# Fitting a two-helix minibinder to a Bacteroidota thioredoxin family protein

How does a small helical protein grip a surface that mixes aromatic rings, exposed backbone and charges of both signs? The target, a thioredoxin family protein from Bacteroidota, offered such a site, built largely from loops. A partner had to cover the hydrophobic groups without stranding the polar ones between them.

Target sequence: MLKFILPLFVLLCTLNNSLQAQSWSTDFEAAKAQASEEKKAILLVFQGSDWCVPCIKLHKEVWETPDFEQFSKAHLVPVKVDFPQRKKNALSTEQIAHNESLAENYNPQGVFPFVVITNASGKVLGETGYKNINVTAYLDHLNSFIQ

Starting binder, 67 residues: QRLYRRFMLRAILQQLRYYVEEMKKLKKLKKEGNKEEEEKARRELRQMRRMLREMLEQYLYYLRRQQ

Predicted structure:
Amino acid sequence: MLKFILPLFVLLCTLNNSLQAQSWSTDFEAAKAQASEEKKAILLVFQGSDWCVPCIKLHKEVWETPDFEQFSKAHLVPVKVDFPQRKKNALSTEQIAHNESLAENYNPQGVFPFVVITNASGKVLGETGYKNINVTAYLDHLNSFIQ
Amino acid sequence: QRLYRRFMLRAILQQLRYYVEEMKKLKKLKKEGNKEEEEKARRELRQMRRMLREMLEQYLYYLRRQQ
Repeated sequence: MLKFILPLFVLLCTLNNSLQAQSWSTDFEAAKAQASEEKKAILLVFQGSDWCVPCIKLHKEVWETPDFEQFSKAHLVPVKVDFPQRKKNALSTEQIAHNESLAENYNPQGVFPFVVITNASGKVLGETGYKNINVTAYLDHLNSFIQ
Repeated sequence: QRLYRRFMLRAILQQLRYYVEEMKKLKKLKKEGNKEEEEKARRELRQMRRMLREMLEQYLYYLRRQQ
């Protein structure tokens, strides 16, 4: 009885793990390696997750959608570059330094939200921000930088 | 931390511009009489004011520590 339940449970757990949704990276060097291997572009999103209302809107209207998930799995390695202000959301010193270095290179004007698409080597292909348009139109806009 | 301070004032000013645009949107929604959209805009404006206040307080706190 128990010996048949345990193998089935392990099999179900492994299947569930293989079906996990795509997660956002916080490491640009790892993202470049992945983008090179998978022949994808990199999406850099500069945001203030606990203070920037248009960043929060962009997240809900685009990044959380199934349409974006499908588009991103096919074309992108997504990287979040966050600058939270609340103490409870503080990033490690190392992550802060990483995000600041990215901002110096890719967001020198300090625009929030700021969206950058690069190739696998980190060369900029396009830049954009929040747009009050439907998700299909927003993804077409992103795709225009890749094609 | 040095880059954080450099961005903070610019970020505050940018969020203030977004706040002004949302106020204009609320004024338009009031004229249109759509009560549901008007209330949604009011909730967003309240959220923006809370976030702006916190940003300003934190920025002023950091300015005091520089002296």

All structures and effects on binding described here were computed, and none has been tested by experiment.

In the starting model, the binder's first helix ran past the target's Phe83, Phe112 and Trp51 toward Pro54. The second helix lay against the target's Val53, Ile56, Trp51, Gln85 and Arg86. Each variant was built on, and compared with, the best design so far, called the reference. Replacements always refer to binder positions.

## 1. E44D

Predicted binding was unchanged by E44D, in the second helix. The binder's Glu44 had only grazed the target's Lys57, whereas the shorter Asp44 formed a salt bridge with it. Exposed ion pairs often gain little over solvation by water, which may explain the lack of benefit. The starting design remained the reference.

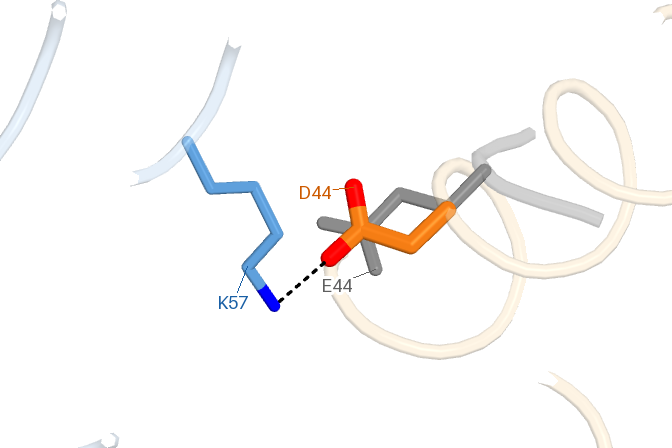
E44D beside the target's Lys57, with the old side chain gray, the new one orange and target residues blue. Each close-up shows one of several predicted models, with close polar atoms joined by dashes; the text goes by what most predictions agree on, which may be fewer bonds.

## 2. M51Y

Replacing methionine with tyrosine in the second helix, M51Y, increased predicted affinity. The binder's Met51 had packed against the target's Trp51 and Ile56. Tyr51 kept both and also reached the target's Asp50 and Val53, although the binder's Phe7 lost contact with the target's Ala103. A broad, rigid ring probably covered this patch more fully than a flexible chain. This variant became the reference.

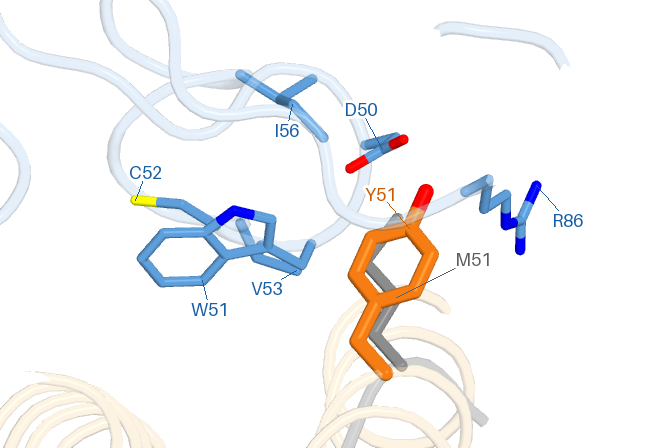
M51Y among the target's Asp50, Trp51, Val53 and Ile56.

## 3. R10I and K25R

Together, R10I and K25R left predicted binding about the same and were not kept. In the first helix, Arg10 had lightly touched the target's Pro108 and Gln109, and Ile10 made similarly faint contact with Gln109 and Gly110. Arg25, like Lys25, held a positive charge near the target's Lys57. Neither replacement appeared to alter a substantial interaction.

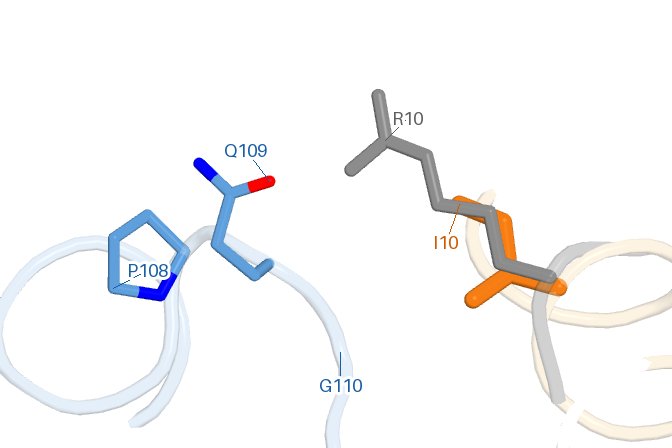
R10I next to the target's Pro108, Gln109 and Gly110.

## 4. Y18H and M48S

Predicted binding was far weaker with Y18H and M48S, which were discarded. The binder's Tyr18, in the first helix, had rested on the target's Pro54, and Met48, in the second, on the neighboring Val53. The variant could not be placed reliably on the target, so its contacts were unknown. Shrinking both side chains plausibly removed hydrophobic cover, but their separate effects could not be distinguished.

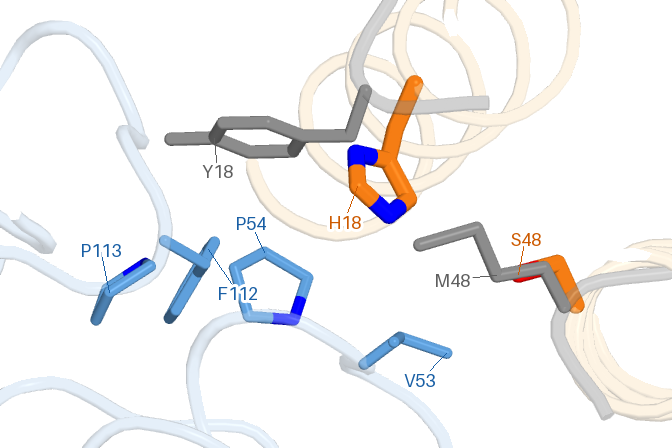
Y18H and M48S with the target's Val53, Pro54, Phe112 and Pro113.

## 5. L3K and F7M

The first-helix pair L3K and F7M was computed to be favorable. Lys3 preserved leucine's packing against the target's Glu104 and added a salt bridge to it. Met7 retained phenylalanine's contacts with the target's Phe83 and Phe112, but not Gly110.

Elsewhere, the binder's Tyr4 gained packing on the target's Glu100, Ala11 met the target's Phe112, and Tyr18 formed a hydrogen bond to the Phe112 backbone. The helix may have settled more closely, though neither replacement could be credited alone. Both entered the reference.

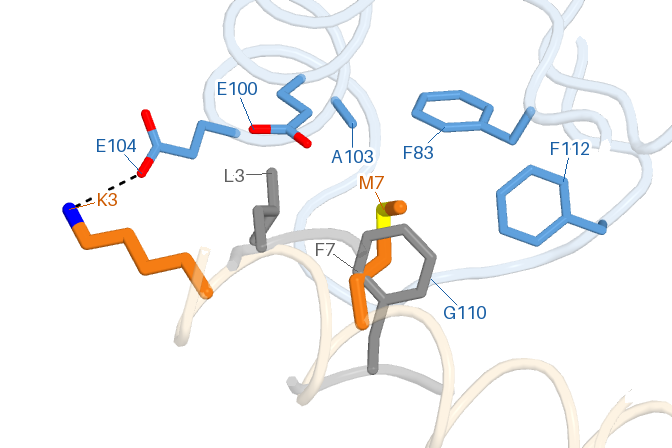
F7M and L3K near the target's Phe83, Glu100, Glu104 and Phe112.

## 6. Y4W

With Y4W, near the start of the first helix, predicted affinity decreased sharply. The binder's Tyr4 had hydrogen-bonded to the target's Gln85 and packed on Glu100. Trp4 touched both but made no such bond. Tryptophan is bulkier and has no hydroxyl, so it probably suited this partly polar spot less well. Tyrosine was retained.

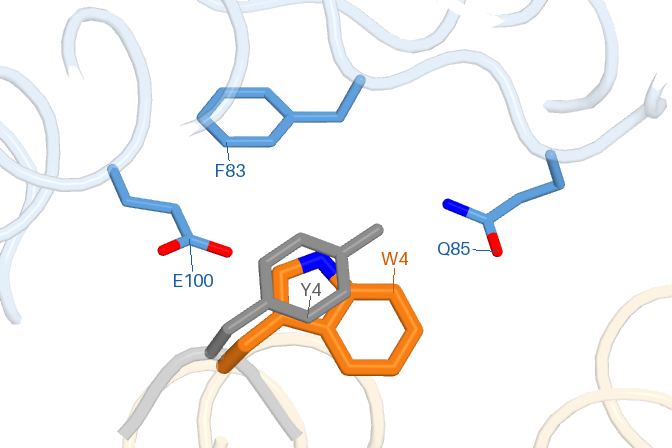
Y4W beside the target's Phe83, Gln85 and Glu100.

## 7. K25E

The charge reversal K25E made no appreciable difference to predicted binding. In these models, neither lysine nor glutamate at this first-helix position kept a consistent contact with the target, so the charge presumably mattered little. The reference stayed as it was.

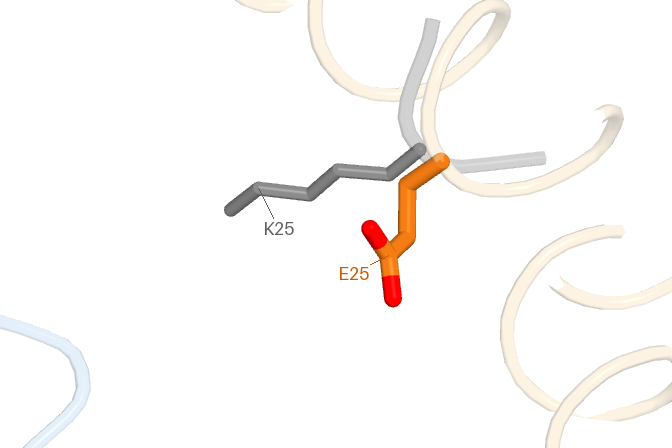
K25E, with no target residue close enough to be drawn.

## 8. Y51K

Y51K was computed to be strongly unfavorable and was dropped. Like the binder's Tyr51, Lys51 packed against the target's Trp51 and Val53, but it lost Asp50. The binder's Lys3 also stopped packing on the target's Glu104. A nearby aspartate was evidently not enough to make lysine suitable: its thin chain probably covered less surface while bringing a charge against hydrophobic groups.

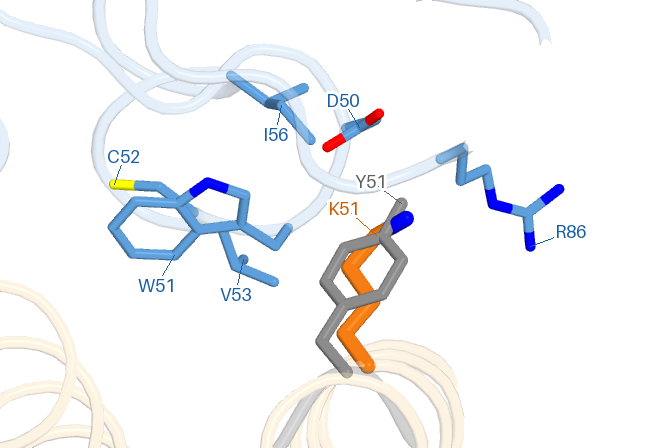
Y51K among the target's Asp50, Trp51, Val53 and Ile56.

## 9. Y18H and K40E

Combining Y18H with K40E greatly reduced predicted binding. The binder's His18 kept tyrosine's packing on the target's Pro54 and its hydrogen bond to the Phe112 backbone. Position 40, in the second helix, had no lasting target contact with either charge.

The differences lay elsewhere. The binder's Gln14 and Gln15 gained contacts with the target's Trp51, while Lys3 lost its packing on the target's Glu104 and Tyr4 lost Gln85 and Glu100. Local contacts did not explain so large a decline, and the pair was set aside.

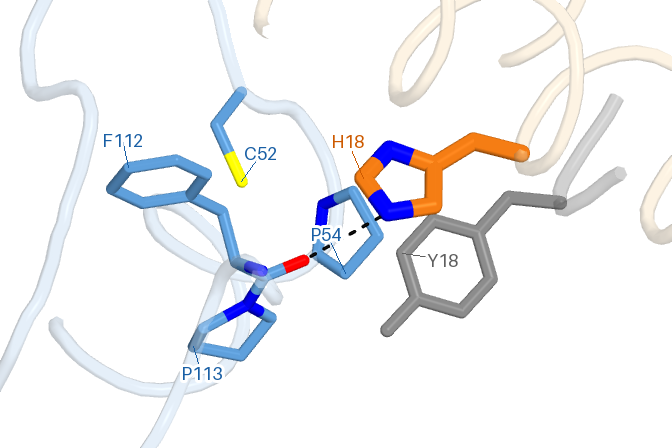
Y18H near the target's Cys52, Pro54, Phe112 and Pro113.

## 10. K40E and Q58K

Predicted binding was stronger with K40E and Q58K, both in the second helix. Position 40 again stayed clear of the target. The binder's Gln58 had hydrogen-bonded to the backbone of the target's Gln85, and Lys58 kept that bond while adding one to the side chain. The binder's Met55 and Tyr59 also engaged Gln85, and Arg10 bonded to the target's Gln109 backbone, although Lys3 no longer packed on the target's Glu104.

The richer network around Gln85 was a plausible cause, but Q58K was not tested alone. Both replacements were carried into the new reference.

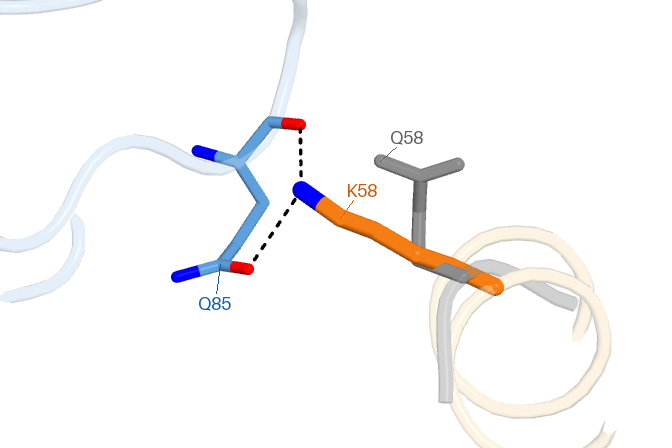
Q58K beside the target's Gln85.

## 11. Q1S and Y4W

A large decrease in predicted affinity followed Q1S with Y4W, and neither was adopted. At the binder's N-terminus, Ser1 formed a hydrogen bond to the target's Glu100, where glutamine had made no regular contact. Trp4 kept tyrosine's neighbors and added the target's Trp51 and Phe112, but lost the hydrogen bond to Gln85.

Meanwhile, the binder's Met7 lost the target's Phe83, and Met8 lost Trp51 and Gln85. The larger ring seemed to gain contacts at its neighbors' expense.

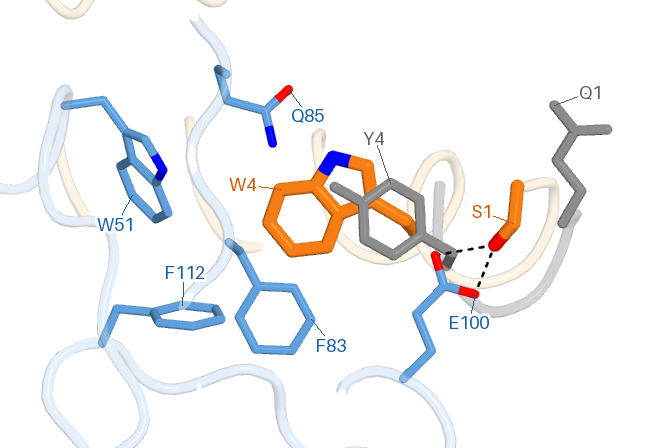
Y4W and Q1S with the target's Trp51, Phe83, Gln85, Glu100 and Phe112.

## 12. A11V and M48I

The replacements A11V and M48I made predicted binding much weaker. In the first helix, Val11 touched the target's Trp51 and Phe112, as alanine had, and Ile48 still packed on the target's Val53. However, the binder's Tyr4 lost the target's Phe83, and Met8 lost Trp51 and Gln85.

Valine may have wedged the helix away from the aromatic rings. Both new residues are also beta-branched and less suited to helices, so either could have contributed. The reference was kept.

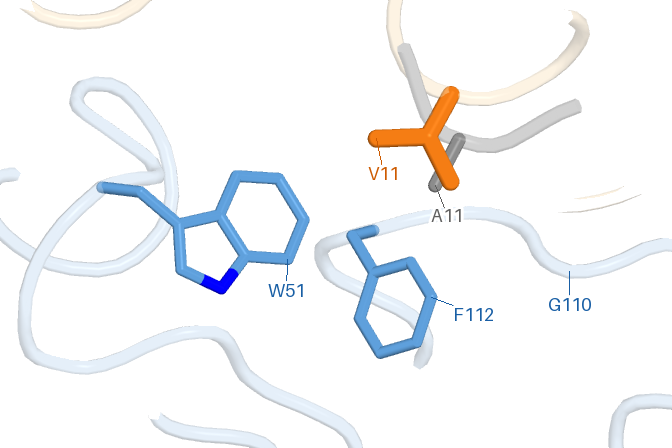
A11V against the target's Trp51, Gly110 and Phe112.

## 13. Q1S and R10K

Predicted affinity held steady with Q1S and R10K, so the reference did too. The binder's Ser1 only brushed the target's Glu100. Arg10 had donated hydrogen bonds to the backbone of the target's Pro108 and Gln109, whereas Lys10 simply packed on Gln109. Those bonds apparently contributed little, perhaps because water could replace them.

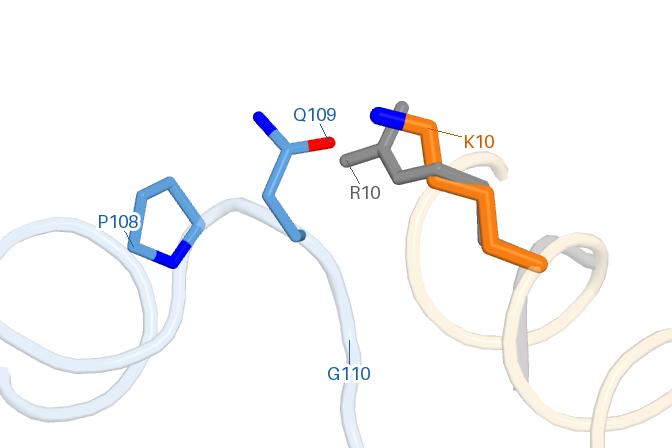
R10K alongside the target's Pro108, Gln109 and Gly110.

## 14. Y4W and Y18H

Y4W paired with Y18H was computed to be highly unfavorable. Of tyrosine's target partners, Trp4 kept Phe83 but lost Glu100 and Gln85. His18 stayed on the target's Pro54 without bonding to the Phe112 backbone. The binder's Met8, Arg10 and Met55 each lost a contact too, suggesting a broadly loosened interface. Both tyrosines stayed in the reference.

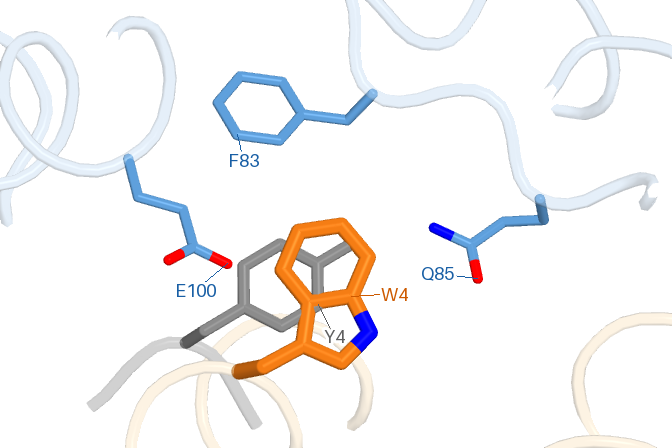
Y4W next to the target's Phe83, Gln85 and Glu100.

## 15. K25E

On the updated reference, K25E left predicted binding essentially unchanged. This time the binder's Lys25 lay near the target's Lys57, a potentially repulsive pairing. Glu25 removed it but formed no persistent contact of its own. The repulsion was probably weak, and the replacement was not adopted.

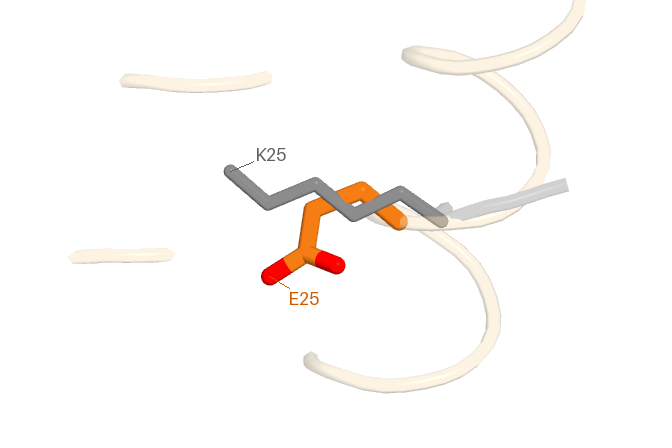
K25E, shown alone because no target residue lies close enough.

## 16. Y18H and K25E

Predicted binding was reduced by Y18H with K25E, and the variant was rejected. Glu25 again made no stable contact. His18 packed on the target's Pro54 but lacked the bond to the Phe112 backbone. The binder's Arg10 lost its bond to the target's Gln109, and Met55 and Tyr59 lost interactions with the target's Gln85.

Since K25E alone had been neutral, Y18H was the likely cause. Histidine had kept the backbone bond in variant 9 and still fared poorly, so its smaller, more polar ring offered a more consistent explanation.

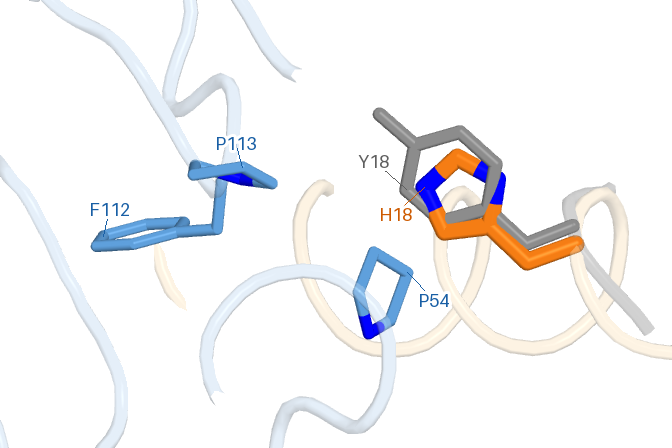
Y18H near the target's Pro54, Phe112 and Pro113.

## 17. Y4W and R10K

For Y4W with R10K, predicted affinity decreased steeply. Trp4 packed on the target's Phe83, Gln85 and Phe112, lost Glu100, and this time did hydrogen-bond to Gln85. Lys10 traded arginine's backbone bonds for glancing contacts with the same target loop. The binder's Met7 lost the target's Phe83, and Met8 lost Trp51 and Gln85.

R10K had been tolerated in variant 13, which pointed to tryptophan. Its bulk, more than a missing hydrogen bond, was the probable problem. Neither replacement was kept.

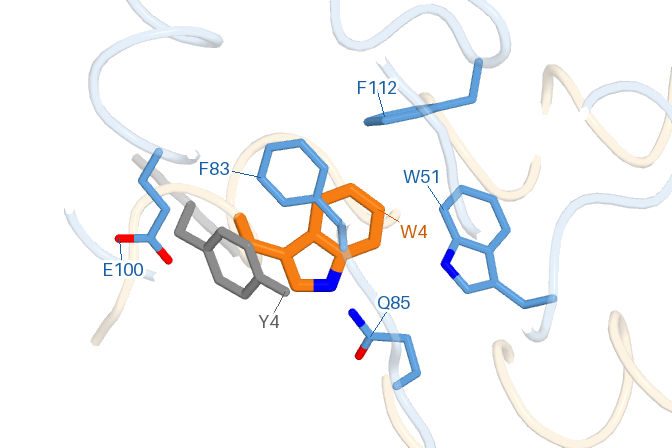
Y4W among the target's Trp51, Phe83, Gln85, Glu100 and Phe112.

## 18. Q1S

By itself, Q1S had no clear effect on predicted binding. The binder's Ser1 hydrogen-bonded to the target's Glu100, while Gln1 had held no fixed contact. A bond from a flexible terminus may barely repay the cost of ordering it. Glutamine was retained.

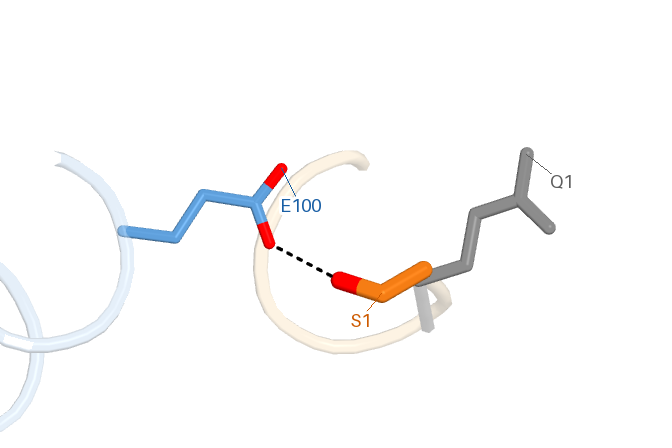
Q1S beside the target's Glu100.

## What the target wants from a binder

The best design overall was variant 10, carrying L3K, F7M, K40E, M51Y and Q58K. Its interface was modeled with confidence, and its predicted binding was far stronger than that of the starting design.

Final binder: QRKYRRMMLRAILQQLRYYVEEMKKLKKLKKEGNKEEEEEARRELRQMRRYLREMLEKYLYYLRRQQ

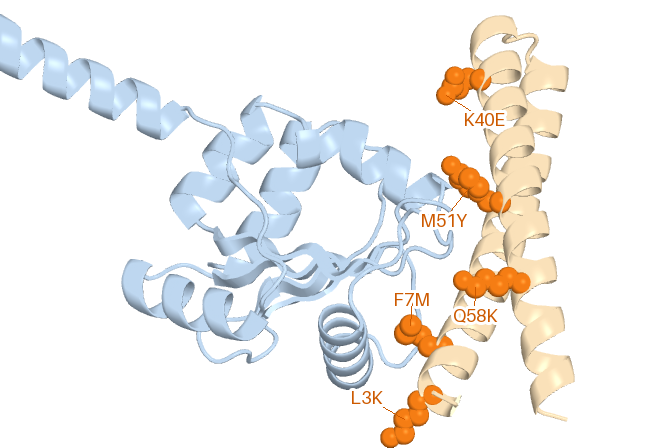
The final complex, with the target pale blue, the binder pale orange and side chains that differ from the start as orange spheres.

The predictions favored tyrosine at three binder positions. Tyr51 covered the target's Asp50, Trp51, Val53 and Ile56, outperforming methionine and lysine. Tyr4 fitted among the target's Phe83, Gln85 and Glu100, and Tyr18 rested on Pro54 while bonding to the Phe112 backbone.

Around these rings, the favored design placed Met7, Met8 and a small Ala11 against the target's aromatic residues, and Met48 on its Val53. The binder's Lys58 and Tyr59 supplied hydrogen bonds to the target's Gln85. Support for positions 7, 11, 48 and 58 came only from paired replacements, and positions 8 and 59 were never varied.

The predictions argued against tryptophan at binder position 4, histidine at 18, lysine at 51 and, less certainly, branching at 11 or substitution at 48. The replacements tried at positions 1, 10, 25 and 44 appeared to matter little. Overall, the models favored well-sized side chains that preserved their neighbors' packing over isolated polar contacts at the rim.